A tyrosine on one helix of the target sits amid a patch of alanines and serines, with charged residues around the rim. This is the site on arsenate reductase from Flavobacteriaceae that our 84-residue minibinder faces.

Target sequence: MGVIATNDREIKFYYSSVTSIGKQALAYVQASDKKIMEVDIAKTKVTGTQWAELANHLDLPLHKLIDTQHPDFIAAYGKDPDIEDPHDWLKLLGNCPQAFQRPILVNGHTAIQITSPSDVAAFLDTES

Starting binder: SLKAEIDALFVIIFEIIEDHKDLVKKFFKTAFKIMKNLKTVDLDEVEALVFEVIDDFDDLDDDDKEKLKNDWKSAFDILRKLQQ

Here is the predicted structure of the unmutated complex.
Amino acid sequence: MGVIATNDREIKFYYSSVTSIGKQALAYVQASDKKIMEVDIAKTKVTGTQWAELANHLDLPLHKLIDTQHPDFIAAYGKDPDIEDPHDWLKLLGNCPQAFQRPILVNGHTAIQITSPSDVAAFLDTES
Amino acid sequence: SLKAEIDALFVIIFEIIEDHKDLVKKFFKTAFKIMKNLKTVDLDEVEALVFEVIDDFDDLDDDDKEKLKNDWKSAFDILRKLQQ
Repeated sequence: MGVIATNDREIKFYYSSVTSIGKQALAYVQASDKKIMEVDIAKTKVTGTQWAELANHLDLPLHKLIDTQHPDFIAAYGKDPDIEDPHDWLKLLGNCPQAFQRPILVNGHTAIQITSPSDVAAFLDTES
Repeated sequence: SLKAEIDALFVIIFEIIEDHKDLVKKFFKTAFKIMKNLKTVDLDEVEALVFEVIDDFDDLDDDDKEKLKNDWKSAFDILRKLQQ
């Protein structure tokens, strides 16, 4: 058995390509020259386990991953949807990628939600 | 805030150039450095970056480039007042 490469810390970026903030944040990510795993939740199914892990890294409940005040979300599901089961929140994330208005950056033990595109720069810090 | 105003201006530039991958990367490499410490940012350098990107955008003719630069110059004048 040879030496196992141990660069296990991969920065992960979860975004929605159907959102303005997602596309803008991606531009910062791609300009950073860091090796970042890009996950477009509009094109790639993120599992319930992955969503739960993201929420745990953020120290947030699952419903905080969705912008329930977004006009497209309200048009599809109403102003106050009756969603109590965490699995049903996960279905909404997959079915309404335009409500994923806060992209997520993960670097090992830390994670943030991006609320403006330039938050990517603060998280990735490329002073080198 | 200054951060929010600069973010908003960069959204406008991105929407113009988003199909030009090389320009997007060029712009956002510098935008990245600008946004990590706004208190020391030189707005003259930011304006020069924006003008360089506009000049490199081949989809616009010279008249449209000049109009866009004039709009951005007015926006940067406002930002300079906010920074003071």

Every structure and outcome here is computed, and none is measured.

On binder helix 1, Lys3 and Asp7 hydrogen-bond to target Ser116 and Ser118, while Val11 and Phe14 rest against target Gln24. On helix 2, Phe28, Ala31, Phe32 and Met35 surround that tyrosine, Tyr28. Binder Lys3, Glu18, Lys29 and Lys36 form salt bridges with target Asp119, Lys23, Asp33 and Asp125, respectively.

Each step modifies the current lead, initially the starting binder. Substitutions carry forward only where stated.

## Step 1

Problem: Does D7H+F10Y+E15Q hurt binding?

Solution: Yes, predicted binding falls sharply, and no reliable pose remains. Binder Phe10 and Glu15 only graze the target, so the likeliest cause is losing Asp7, whose carboxylate suits the target's serine hydroxyls. The three effects cannot be separated here.

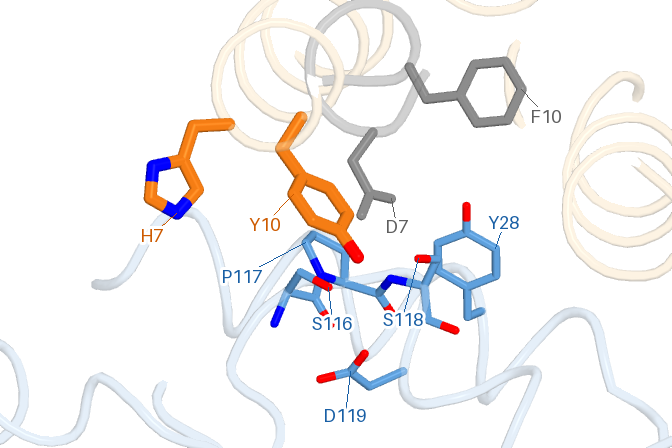
D7H+F10Y overlaid on the lead's pose, with old side chains gray, new ones orange, and target residues including Tyr28, Ser116 and Ser118 blue. Dashes in these pictures mark polar contacts in a single prediction; the discussion ignores those that don't recur across predictions.

## Step 2

Problem: True or false: F14L+M35Y+K36E weakens the binder.

Solution: True, it is predicted to be much weaker, with no dependable placement. K36E turns the partner of target Asp125 into a like charge, and tyrosine may crowd the space binder Met35 fills against target Tyr28 and Ser118. Losing the Phe14 ring could also contribute.

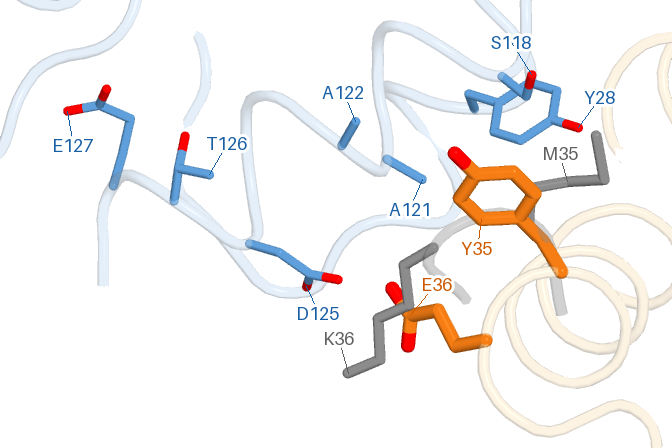
M35Y+K36E near target Tyr28, Ser118 and Asp125.

## Step 3

Problem: How does F10Y+F32Y+K36H compare with the current lead?

Solution: It falls far short in predicted affinity, and its pose is uncertain. Binder Phe32 lies against target Tyr28, Ser32, Ala121 and Leu124, where an added hydroxyl may fit poorly. Histidine, usually uncharged, is also unlikely to replace the Lys36 salt bridge.

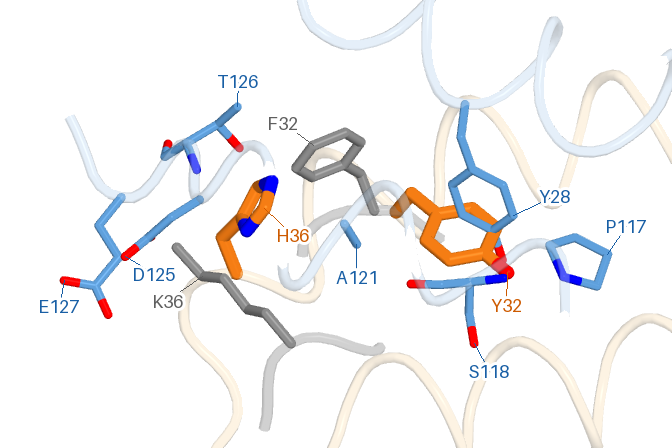
F32Y+K36H overlaid on the lead's pose, near target Tyr28, Ala121 and Asp125.

## Step 4

Problem: After D7E+F10L+E18R, does binding go down?

Solution: Yes, computed binding drops steeply, leaving no trustworthy pose. Glutamate keeps the charge of binder Asp7 but may overshoot the serines, while E18R would set a positive charge beside target Lys23. No single substitution can be blamed.

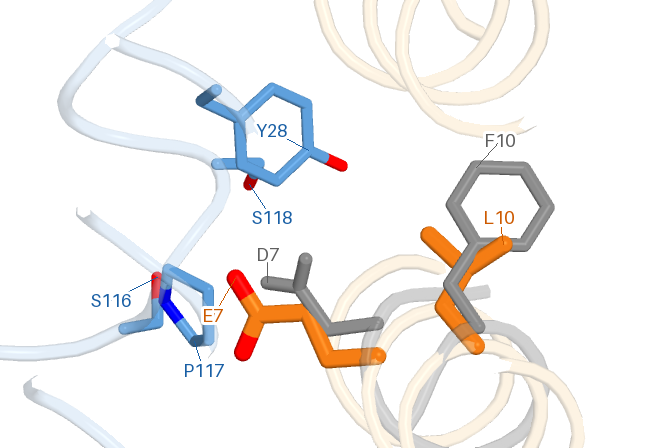
D7E+F10L overlaid on the lead's pose, near target Tyr28, Ser116 and Ser118.

## Step 5

Problem: Does A31V hurt binding?

Solution: Yes, the predicted loss is large. Valine still touches target Tyr28, as alanine does, but the bridge from binder Lys29 to target Asp33 disappears. The branched side chain may nudge helix 2 out of a close fit.

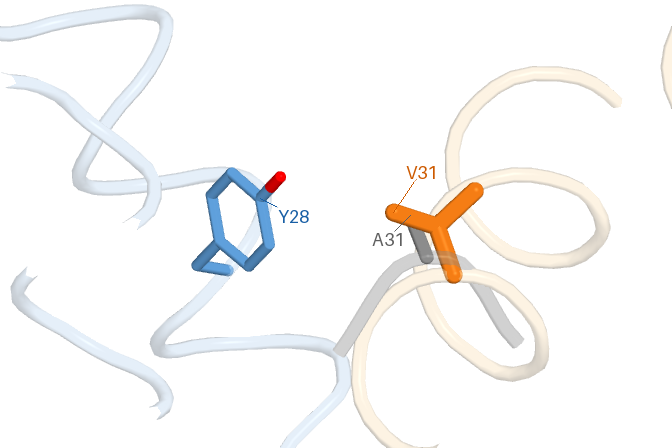
A31V beside target Tyr28.

## Step 6

Problem: True or false: F28L makes a weaker binder.

Solution: True, it is expected to be far weaker, and it cannot be placed with confidence. Binder Phe28 covers target Ala27 and Tyr28. Leucine is also hydrophobic, so the ring's reach and flat shape probably matter.

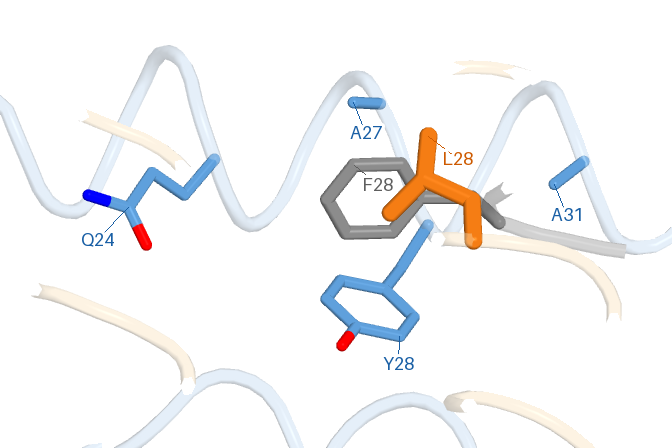
F28L near target Gln24, Ala27, Tyr28 and Ala31.

## Step 7

Problem: How does F14Y+F28H+K36M compare with the current lead?

Solution: It falls far behind in modelled affinity. The pose shifts: binder Tyr14 keeps phenylalanine's contacts, but His28 finds no steady partner. Met36 trades the salt bridge for packing against target Tyr28, Val120, Ala121 and Leu124.

Elsewhere, binder Phe10 gains a backbone hydrogen bond with target Tyr28, but Lys3 loses its serine bonds, Glu18 loses its bridge, and Asp7 approaches the like charge of target Asp119. The new contacts apparently cannot repay those costs.

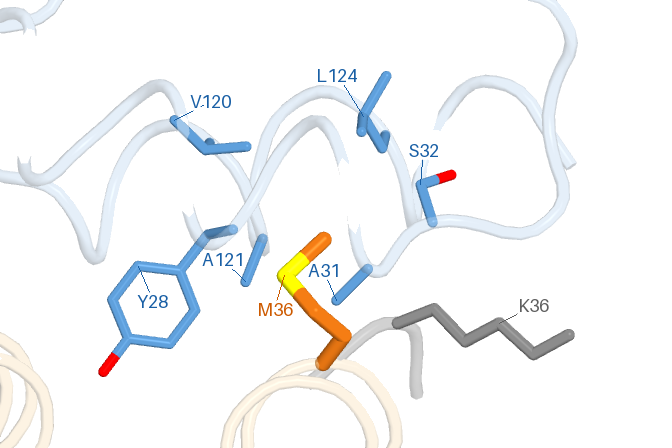
K36M near target Tyr28, Val120, Ala121 and Leu124, with the old binder overlaid on the new pose.

## Step 8

Problem: Does binding go down after D7M?

Solution: Yes, predicted binding plunges, and the pose becomes unreliable. Methionine cannot reproduce the hydrogen bonds from binder Asp7 to target Ser116 and Ser118, including the latter's backbone. This lone substitution points to Asp7 as a polar anchor.

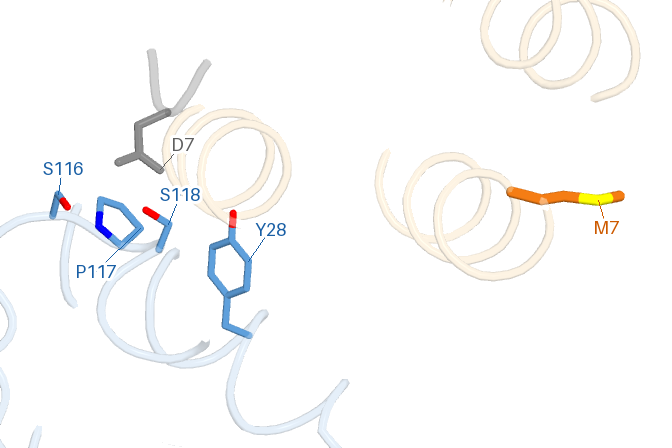
D7M overlaid on the lead's pose, near target Ser116, Pro117 and Ser118.

## Step 9

Problem: Does F14H+E15Q+K29Q hurt binding?

Solution: Yes, severely in the prediction, which offers no firm pose. Neutral glutamine cannot form a salt bridge with target Asp33, and polar histidine may pack less well than binder Phe14 against target Lys23, Gln24 and Ala27.

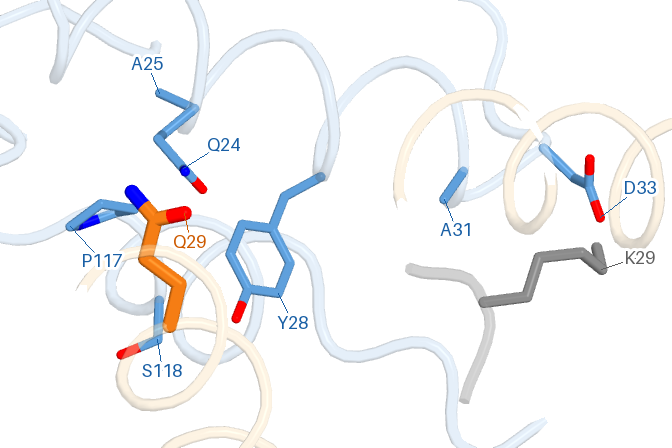
K29Q overlaid on the lead's pose, with target Tyr28, Ala31 and Asp33.

## Step 10

Problem: True or false: V11R+K29P+F32W weakens the binder.

Solution: True, computed binding is much weaker, with no credible placement. All three are suspects. Arginine adds bulk beside target Gln24, proline removes a salt bridge and may distort helix 2, and tryptophan may overfill the space beside target Ala121 and Leu124.

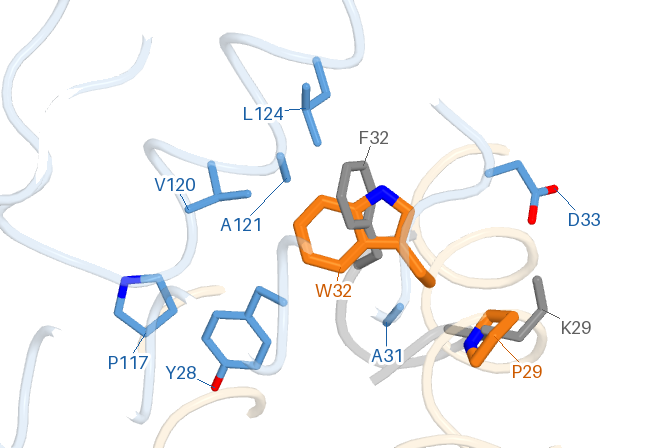
K29P+F32W near target Tyr28, Asp33, Ala121 and Leu124.

## Step 11

Problem: How does F10M+E15L+F32E measure up to the current lead?

Solution: It falls far short in expected affinity, and its pose is unresolved. Binder positions 10 and 15 are peripheral, so suspicion rests on F32E, which would put a carboxylate against a largely nonpolar surface.

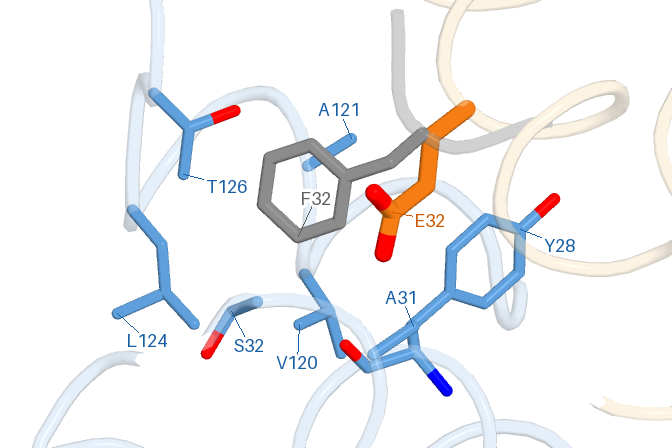
F32E overlaid on the lead's pose, near target Tyr28, Ala121 and Leu124.

## Step 12

Problem: After V11G, does binding go down?

Solution: No, predicted binding goes up, and this variant becomes the current lead. Binder Val11 presses against target Gln24, whereas glycine merely brushes it. The contacts alone do not explain the gain. Glycine usually destabilizes a helix, but relief of crowding may outweigh that here.

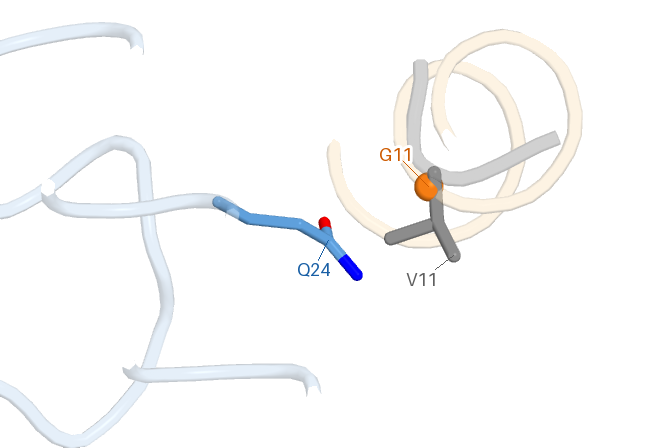
V11G beside target Gln24.

## Step 13

Problem: Does A31E hurt binding?

Solution: Yes, modelled binding suffers greatly, and no convincing pose emerges. Glutamate brings bulk and charge to where binder Ala31 meets target Tyr28. Together with A31V, this suggests there is room for little more than a methyl group.

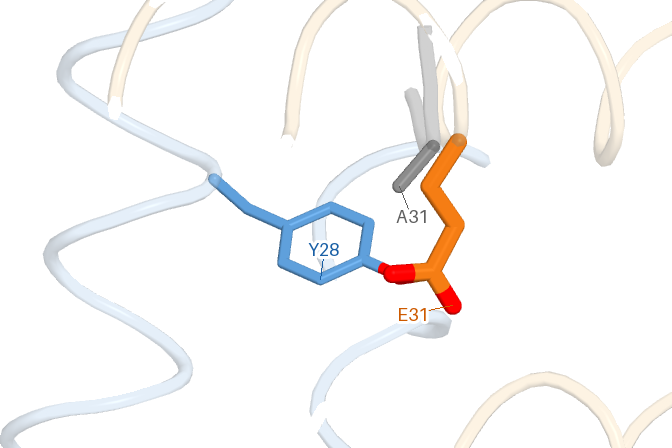
A31E beside target Tyr28.

## Step 14

Problem: True or false: I78A makes a weaker binder.

Solution: False, predicted binding barely shifts, and the current lead stays. Binder position 78 lies on helix 4, where neither isoleucine nor alanine makes lasting contact with the target.

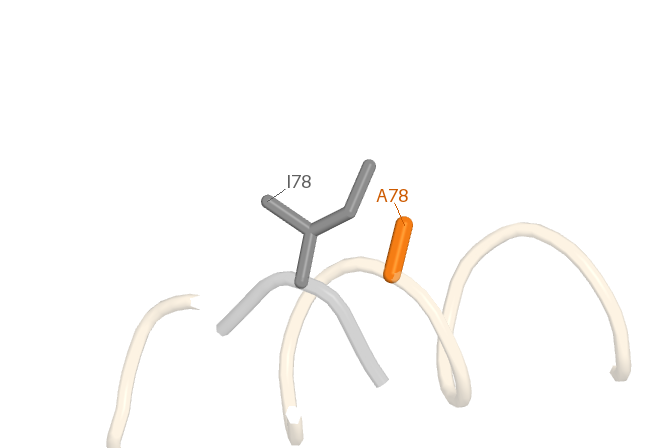
I78A, with no target residue near enough to draw.

## Step 15

Problem: How does F14L compare with the current lead?

Solution: It matches the lead closely in predicted affinity and is not kept. Leucine retains contact with target Lys23 and Gln24 but loses Ala27. Binder Asp7 and Phe28 gain contacts with target Gln24, while Lys3 loses its hydrogen bonds and salt bridge. The ring seems dispensable in this lead, which shifts suspicion in step 2 toward M35Y and K36E.

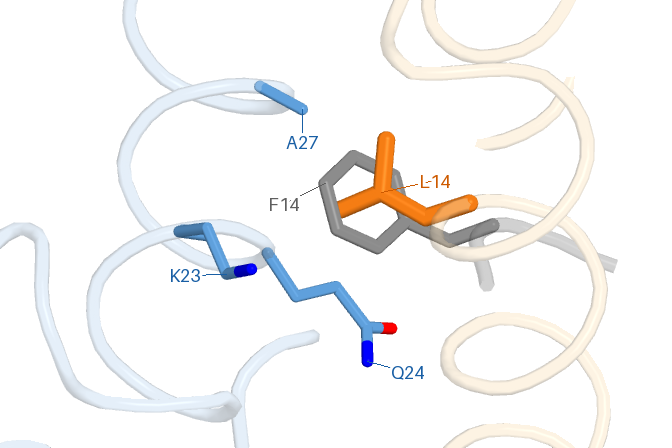
F14L near target Lys23, Gln24 and Ala27.

## Step 16

Problem: Does binding go down after G11L?

Solution: Yes, computed binding goes down. Leucine restores packing against target Gln24, but binder Asp7 loses its bond to the backbone of target Ser118. Bulk here may hold helix 1 slightly away, consistent with glycine also beating valine.

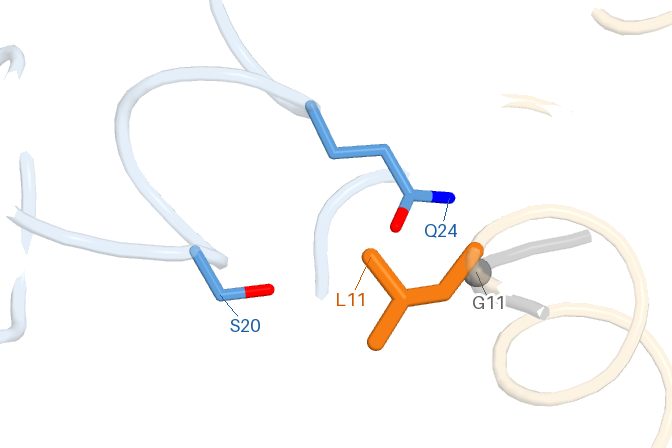
G11L near target Ser20 and Gln24.

## Step 17

Problem: Does F14R hurt binding?

Solution: Yes, the predicted damage is large, and the pose is no longer secure. Binder Phe14 lies against target Lys23, which would plausibly repel arginine. Since leucine is tolerated, nonpolar character seems to be what counts.

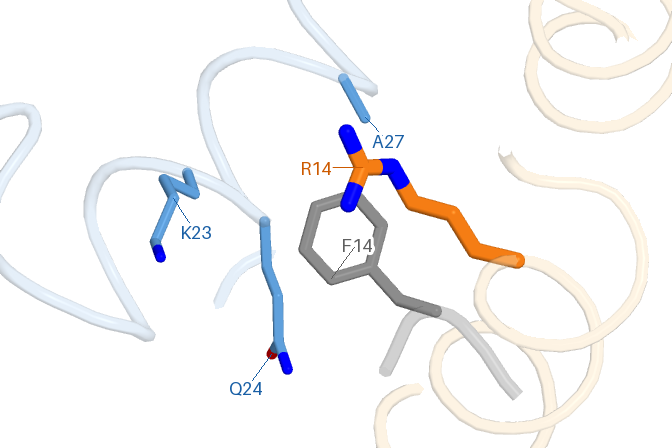
F14R near target Lys23, Gln24 and Ala27.

## Step 18

Problem: True or false: F10M+M35I+D61S weakens the binder.

Solution: False, it is predicted to bind more strongly and becomes the current lead. Binder Ile35 keeps methionine's contacts with target Tyr28 and Ser118 and adds Ala121. Met10 grazes target Gln24 as well as Tyr28, and loop position 61 still makes no steady contact.

Binder Phe32 exchanges target Tyr28 for Thr126, and Lys36 gains hydrogen bonds to the target backbone at Ala121 and Leu124, although Lys3 loses its serine bonds. Isoleucine may seat helix 2 better, but its contribution is not isolated.

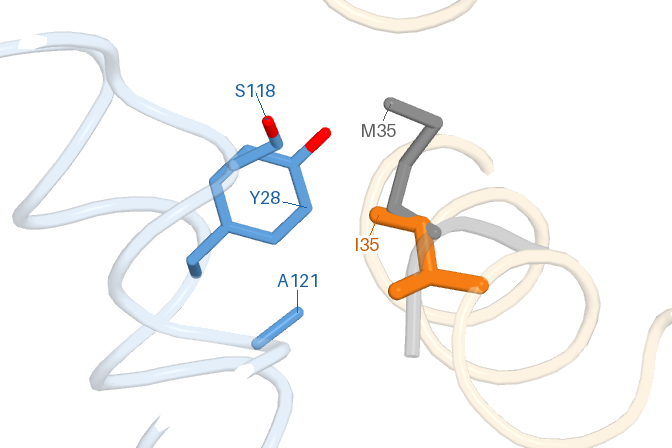
M35I near target Tyr28, Ser118 and Ala121.

## Step 19

Problem: How does K29S compare with the current lead?

Solution: It falls short in predicted affinity. Binder Lys29 lies along target Ala31 and reaches Asp33, whereas short, neutral serine only skims the alanine and loses the bridge. Binder Phe32 also loses target Thr126, and Lys36 loses a backbone bond. New contacts from binder Lys3 to target Ser116 and from Lys36 to target Asp125 apparently do not compensate.

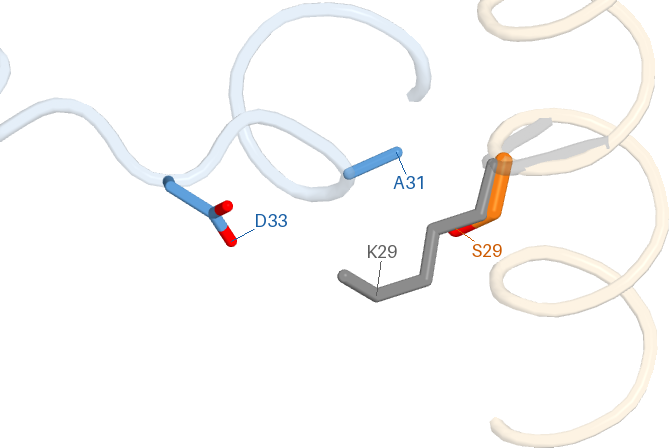
K29S near target Ala31 and Asp33.

## What the target wants

The best design comes from step 18 and carries F10M+V11G+M35I+D61S. It is predicted to bind far better than the start, with a confidently modelled interface.

Final binder: SLKAEIDALMGIIFEIIEDHKDLVKKFFKTAFKIIKNLKTVDLDEVEALVFEVIDDFDDLSDDDKEKLKNDWKSAFDILRKLQQ

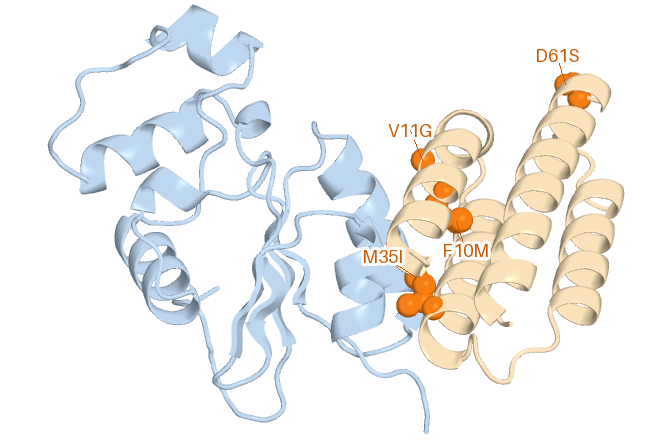
The final complex, with the target pale blue, the binder pale orange, and side chains that differ from the start as orange spheres.

The predictions favor a closely fitted nonpolar face on binder helix 2. Phe28, a small Ala31 and Ile35 surround target Tyr28, while Phe32 covers target Ala121 and Leu124. Single substitutions support the choices at 28 and 31, whereas the evidence at 32 and 35 comes only from combinations. On binder helix 1, they favor Asp7 for the target's serines, glycine at 11, and phenylalanine or leucine at 14.

Around the rim, the preferred design pairs opposite charges: binder Lys3 with target Asp119, Glu18 with target Lys23, and Lys25 and Lys29 with target Asp33. Of these, only Lys29 is tested alone. Binder Lys36 adds hydrogen bonds to the target backbone.

In the binder, the predictions argue against extra bulk at 11 or 31, positive charge at 14 and probably negative charge at 32, and against giving up the Phe28 ring, the Asp7 carboxylate or the long, positive side chain of Lys29.